Q: The target is a PadR family transcriptional regulator, with this sequence: MNIENTQSQMRKGVLEYCILSIIKRGEAYPGDIIEEMKNAGLQLLEGTLYPLLNRLKNAEVLSYQWVESTSGPPRKYFSLTEKGCAFYSLLETTWNELATGVETLTRQKSDDICADLEASSEADEEEKSEDRVESVTDNNGDE

The starting minibinder is: GASLYRALARLFYNQFDAFLDRAQREAADNGDDDEEDEEELARKEMALEDLMEEFWPRLRKAEDGGDDDSAIEALIRFERRFIRIINS

The two are predicted to dock like this:
Amino acid sequence: MNIENTQSQMRKGVLEYCILSIIKRGEAYPGDIIEEMKNAGLQLLEGTLYPLLNRLKNAEVLSYQWVESTSGPPRKYFSLTEKGCAFYSLLETTWNELATGVETLTRQKSDDICADLEASSEADEEEKSEDRVESVTDNNGDE
Amino acid sequence: GASLYRALARLFYNQFDAFLDRAQREAADNGDDDEEDEEELARKEMALEDLMEEFWPRLRKAEDGGDDDSAIEALIRFERRFIRIINS
Repeated sequence: MNIENTQSQMRKGVLEYCILSIIKRGEAYPGDIIEEMKNAGLQLLEGTLYPLLNRLKNAEVLSYQWVESTSGPPRKYFSLTEKGCAFYSLLETTWNELATGVETLTRQKSDDICADLEASSEADEEEKSEDRVESVTDNNGDE
Repeated sequence: GASLYRALARLFYNQFDAFLDRAQREAADNGDDDEEDEEELARKEMALEDLMEEFWPRLRKAEDGGDDDSAIEALIRFERRFIRIINS
């Protein structure tokens, strides 16, 4: 199992919803989307974003227009279509159900095998350390 | 009157839209699940956006200097690179 691939798949499941949420607030060009995602802590590469926008446009979820500027080159701004707004509402419902289920399962107060294993590992390292440094008390409360 | 920048923006609109429209028709003819075609289209789009961002200050500088020959040369170089990206 490749942990980086697992992390990537986990993030990928919400990218479309986040991107559509940004565009729902107002038309956006790809650079704005990348900056907003970065500011939210969700890194997004151009190589990931452009194919996604094209797929959403081909599915008629998005449309775009070129917007002229007096200070720079024209920019391609994306907007939600009527079909896109309907699709977004379905994604929002699905996300709310998923988020609720995930919180239910992950916020349950219960035994914590990982904490138990970490405490055992620290105890083994402490015994091995032999220096008998004054590690009075400190980390034993972590169970 | 409309500035040179507005005229060039319309030209870029038309060329970009024509390129995207052809790419979409070709993708529809080949099916939607060809990931290689999507990646290639995305790379060309990113390259074209980079070209537009790179070239805009040069065009503006030539136009601000009142040198139409420099502005035309800049546009010709942009168009050559644009075609090269599309056909690559």

A: All structures and binding effects described here are computed predictions rather than measurements.

Q: What happens to binding in the binder's M46I+M52R variant?

A: It likely goes down. In the starting design, the binder's second helix rests M46 against target E46, G47 and Y50, and M52 against target P73. The candidate cannot be placed reliably on the target. Branching at 46 or charge at 52 could spoil these nonpolar contacts, but the pair does not reveal which.

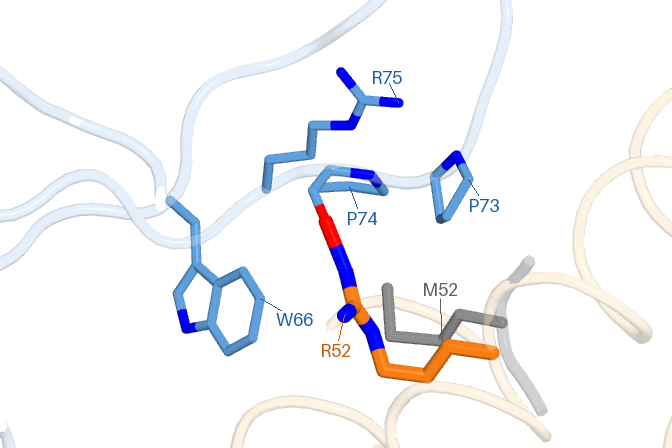
M52R is shown near target W66, P73, P74 and R75, with the old side chain gray, the new one orange and target residues blue. These views use one predicted model apiece and draw its polar contacts as dashes; the discussion ignores those that don't recur across predictions.

Q: Characterise the effect of M46Y on binding.

A: Very unfavourable: predicted binding suffers badly, and no dependable pose emerges. Methionine is slim and flexible, and a rigid aromatic ring probably cannot fit where it lies against the target helix at G47 and Y50.

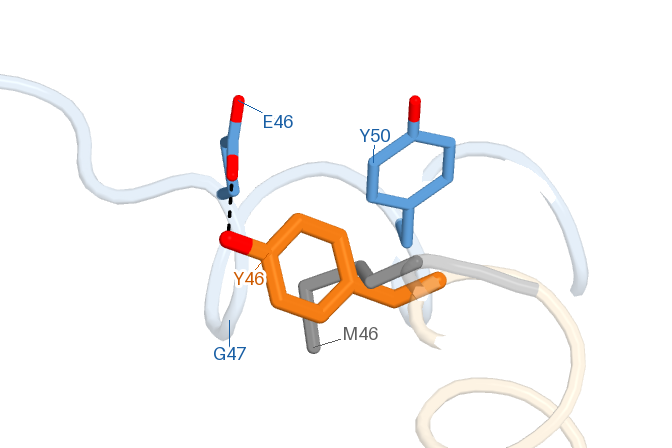
M46Y is shown with target E46, G47 and Y50.

Q: How does F78Y look for binding?

A: Promising: predicted binding improves. The edit adds a hydroxyl in the binder's third helix, but neither ring touches the target consistently, so the contacts do not explain the gain. This candidate becomes the incumbent, the best design so far and the base for further edits.

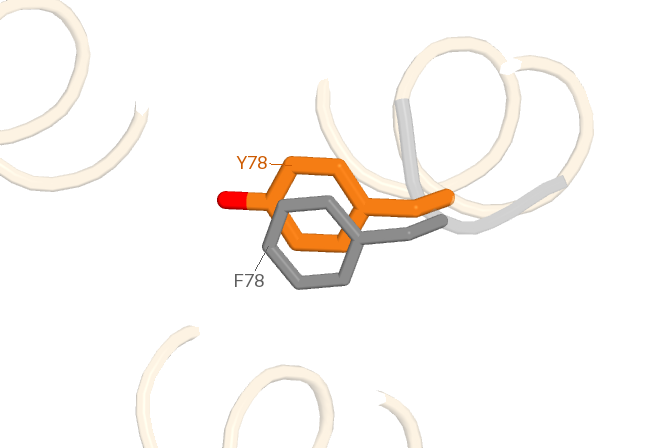
F78Y is shown with no target residue close enough to draw.

Q: What happens to binding with Y13V+M52D?

A: It likely falls sharply. In the incumbent, Y13 on the first helix lies against target W66 and P74 and hydrogen-bonds to E68, while M52 touches target P73. The candidate has no well-defined placement. Valine may be too short, and aspartate may be ill suited to a nonpolar neighbour; either could be responsible.

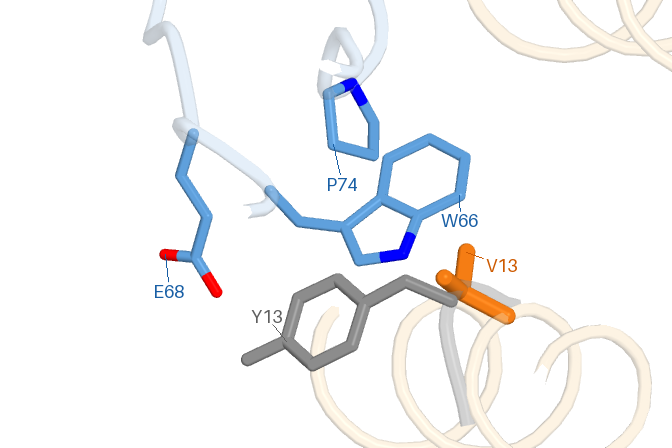
Y13V is shown near target W66, E68 and P74, with the variant laid onto the earlier design's pose.

Q: Characterise the effect of Y13R.

A: Neutral: predicted binding is about the same. Arginine still lies against target W66 and P74, though the hydrogen bond to E68 goes, and binder D17 gains contact with target Y64. Its long chain and flat tip can apparently stand in for the ring here. The incumbent keeps Y13.

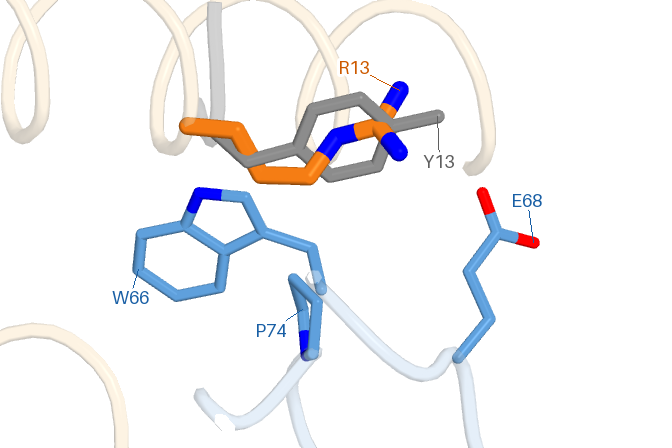
Y13R is shown with target W66, E68 and P74.

Q: How does M52P+R60K look?

A: Very poor; modelled binding deteriorates steeply, leaving no trustworthy pose. The incumbent meets a target loop through M52 at P73 and through R60, which hydrogen-bonds to the T70 backbone. Proline may distort the binder's second helix, and lysine may not reproduce arginine's bond. Their effects cannot be separated.

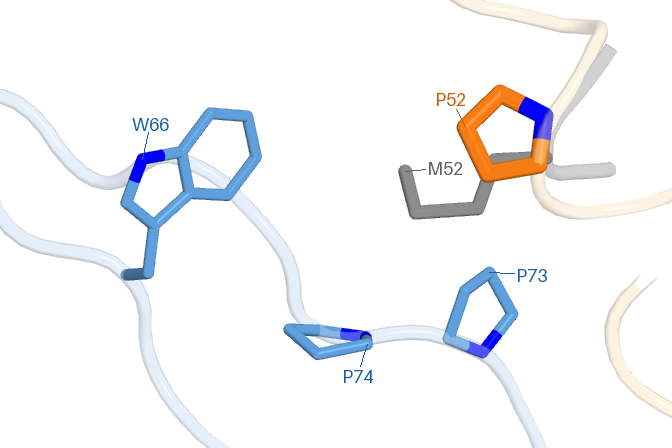
M52P is shown near target W66, P73 and P74.

Q: What happens with Y13R+M52R?

A: Binding likely drops a long way, and the prediction settles on no clear complex. Since Y13R alone is neutral on this same incumbent, the damage points to M52R, by itself or in combination. A charged group probably sits badly where methionine meets target P73, especially with the target's positive R75 nearby.

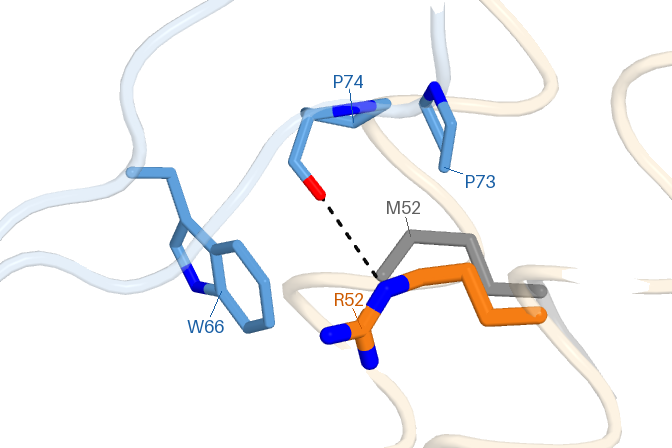
M52R is shown near target W66, P73 and P74.

Q: Characterise the effect of A9T+E49S.

A: Strongly unfavourable: predicted binding suffers, with no reliable docking. Binder A9 touches target P74, and binder E49 both leans on and hydrogen-bonds to target Y50. Threonine might crowd the proline, while serine might fall short of the tyrosine. Both also favour helices less than the residues they replace, so the cause stays open.

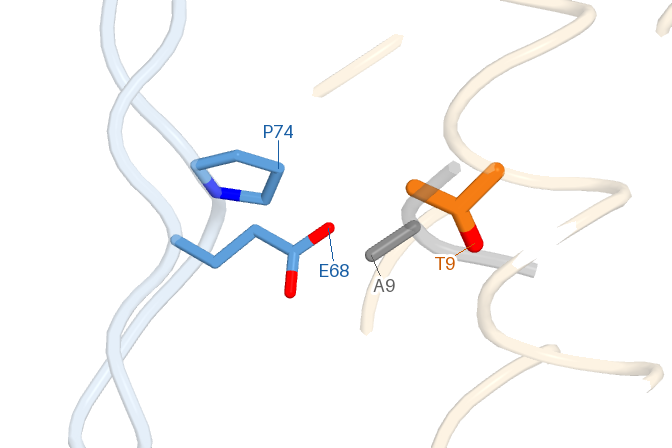
A9T is shown near target E68 and P74.

Q: How does E35R+E38K look?

A: Poor; predicted binding deteriorates. Position 35, on the binder's second helix, has no lasting target contact before or after. E38, however, forms a salt bridge with target R55, and lysine loses that contact. Binder A9 also leaves target P74, and binder W56 loses its hydrogen bond to the target's G72 backbone. Putting positive charge opposite R55 is the likeliest problem, though it is not tested alone.

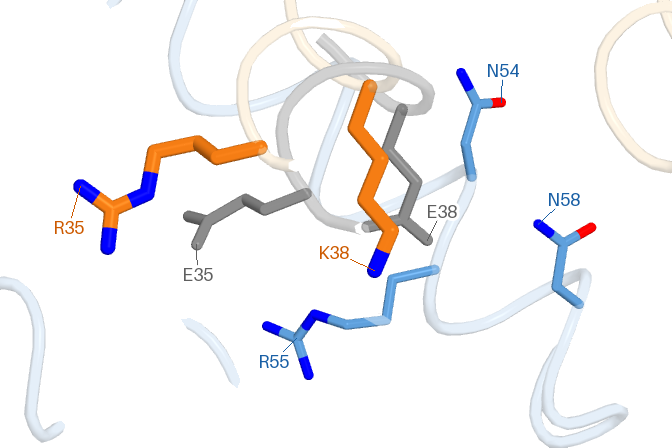
E38K and E35R are shown near target N54, R55 and N58.

Q: What happens with R10L+L20P?

A: Binding likely goes far down, and the binder's placement becomes uncertain. In the incumbent, R10 has no regular target contact and L20 only grazes target Y64 and K76, so lost contacts explain little. Proline inside the first helix may disrupt the fold, although R10L could contribute.

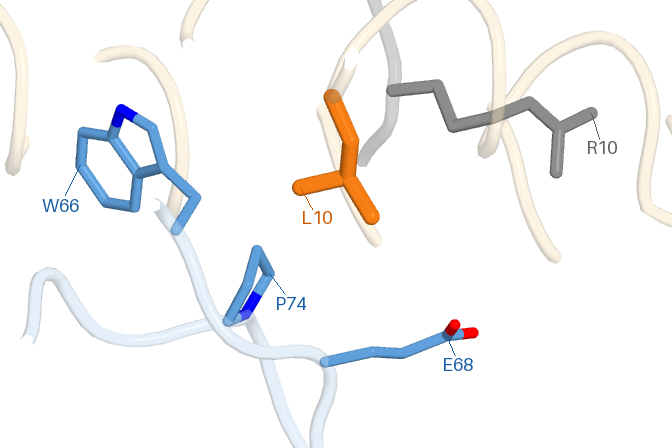
R10L is shown near target W66, E68 and P74.

Q: Characterise the effect of E45D.

A: Highly unfavourable: computed binding suffers greatly, and no convincing pose remains. From the second helix, E45 lies against target Y50, hydrogen-bonds to N54 and forms a salt bridge with K76. Aspartate keeps the charge but is one methylene shorter, which suggests that reach matters here.

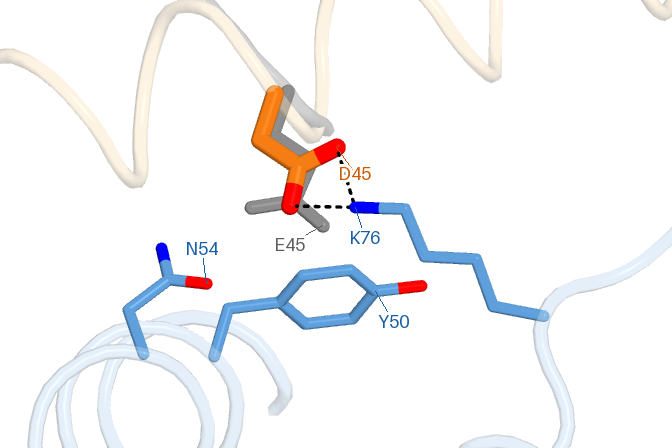
E45D is shown with target Y50, N54 and K76.

Q: How does E49R look?

A: Unremarkable, with predicted binding roughly unchanged. Glutamate's packing and hydrogen bond with target Y50 give way to glancing contact with Y29 and Y50, and binder E53 loses its salt bridge to target R75. The contacts do not show why these losses cost so little, but an acid seems dispensable at 49. The incumbent stays.

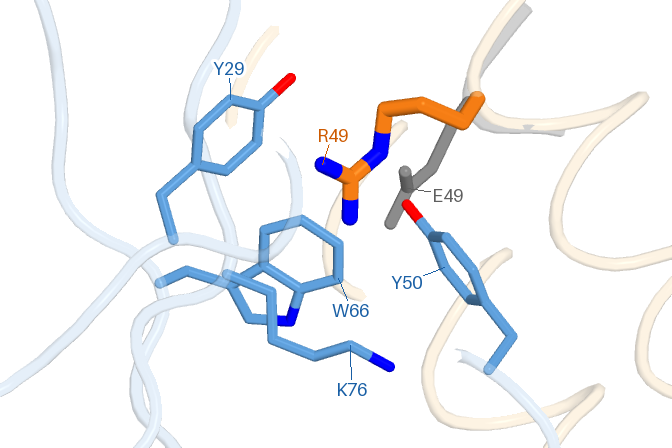
E49R is shown with target Y29, Y50, W66 and K76.

Q: What happens with E53D+P57Y?

A: Binding likely goes up a great deal. The shorter acid at 53 keeps its contact with target P73 and its salt bridge to R75. Binder P57 has no sustained target contact, whereas tyrosine there lies against P73. Elsewhere, binder R10 gains a salt bridge to target E68 and D17 touches target Y64, while binder A9, Q24 and A42 lose their respective contact with P74, hydrogen bond to N58 and packing on Y50.

Aromatic rings pair well with proline, and removing the binder's own proline may steady its second helix, but neither edit is isolated. Both enter the new incumbent.

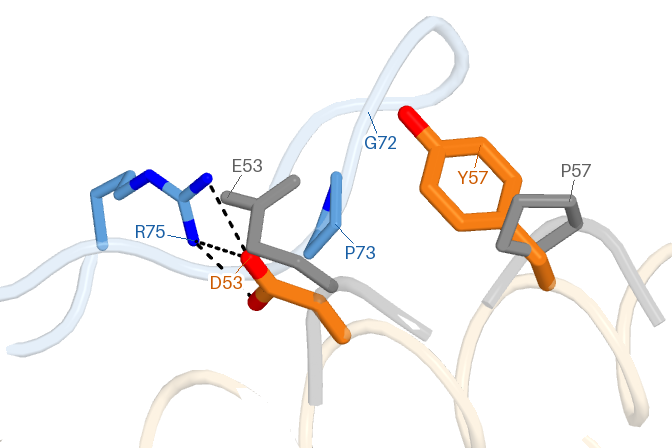
E53D and P57Y are shown with target G72, P73 and R75.

Q: Characterise the effect of Y13R+Q24M.

A: Unfavourable: predicted binding suffers. Arginine keeps contact with target W66 and P74 but gives up tyrosine's packing and hydrogen bond with E68. Methionine, on the same helix, touches target N54 and N58 without glutamine's hydrogen bonds to N54 and K57. The salt bridges from binder R10 to target E68 and binder D21 to target K57 also go, despite added packing by binder A9, E49 and M52. Y13R is neutral on the earlier incumbent, but the interface has shifted, so Q24M cannot simply take the blame.

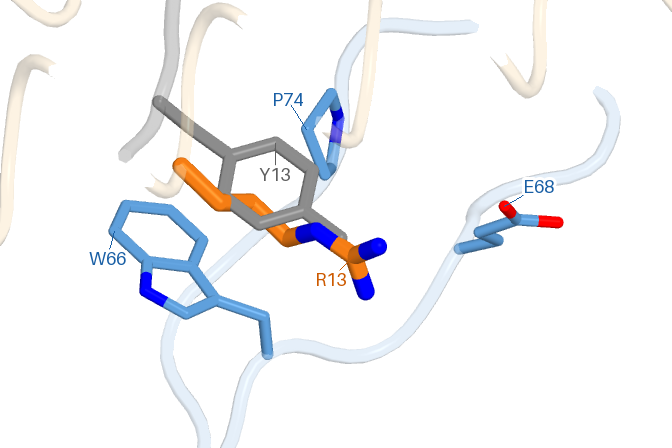
Y13R is shown with target W66, E68 and P74.

Q: How does F16I+Q24L look?

A: Promising: modelled binding improves. On the first helix, isoleucine keeps phenylalanine's contact with target W66. Leucine only brushes target N54, K57 and N58, so glutamine's hydrogen bonds there appear expendable. Binder E49 gains packing on target Y50 and a salt bridge to K76, while binder M52 loses contact with W66. A subtle reseating may explain the gain, which neither edit can claim alone. This candidate becomes the incumbent.

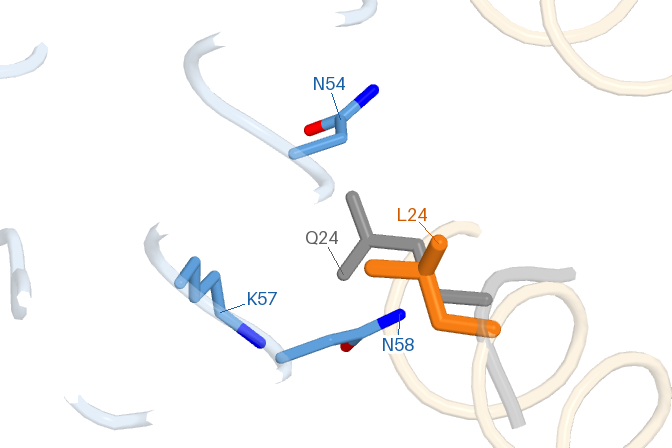
Q24L is shown with target N54, K57 and N58.

Q: What happens with R6G+W56Y?

A: Binding likely goes down. Glycine removes the first helix's R6 salt bridge to target E68. On the second helix, W56 spans target T70, G72, P73 and P74; tyrosine covers only G72 and P73, although it hydrogen-bonds to the G72 backbone and binder M52 regains target W66. The lost charge pair and smaller ring could both matter. The incumbent stands.

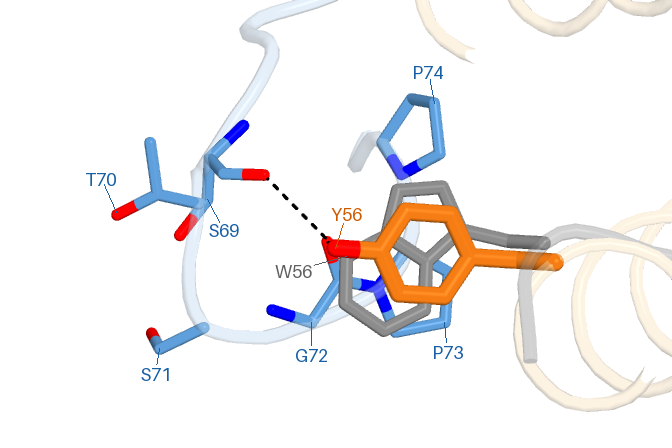
W56Y is shown beside the target loop from S69 to P74.

Q: Which design comes out best overall?

A: The one carrying F16I+Q24L+E53D+P57Y+F78Y. It has a confidently modelled interface and is predicted to bind far better than the start: GASLYRALARLFYNQIDAFLDRALREAADNGDDDEEDEEELARKEMALEDLMDEFWYRLRKAEDGGDDDSAIEALIRYERRFIRIINS

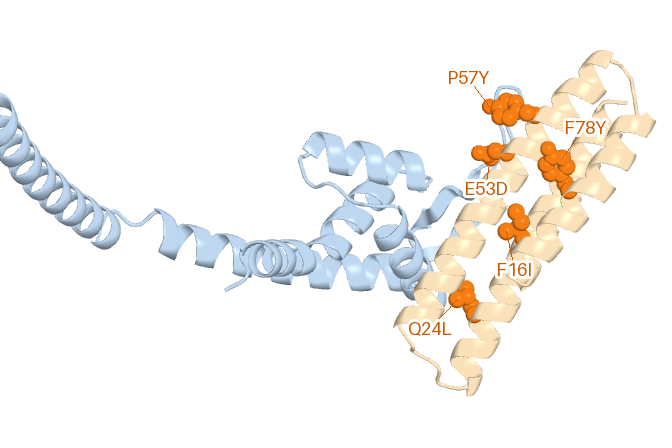
The final complex is shown with the target pale blue, the binder pale orange and side chains that differ from the start as orange spheres.

Q: What does this target want from a binder?

A: The predictions favour large nonpolar surfaces around the target's W66 and its T70 to P74 loop. The binder supplies these through Y13, I16, M52, W56 and Y57, with D17 hydrogen-bonding to target Y64 and W66, and R60 to the T70 backbone. Beside target Y50, they favour a flexible methionine at 46 and a full-length glutamate at 45, while position 49 tolerates arginine.

They also favour complementary charges: binder R6 and R10 face target E68, and binder D21, E38, E45 and D53 face target K57, R55, K76 and R75, respectively. Tyrosine at 78 helps for reasons the contacts leave unexplained.

The clearest things to avoid are a bulky ring at 46 and a shortened acid at 45. Paired edits also caution against charge at 52, positive charge at 38, new prolines within the helices, and smaller side chains at 6 and 56.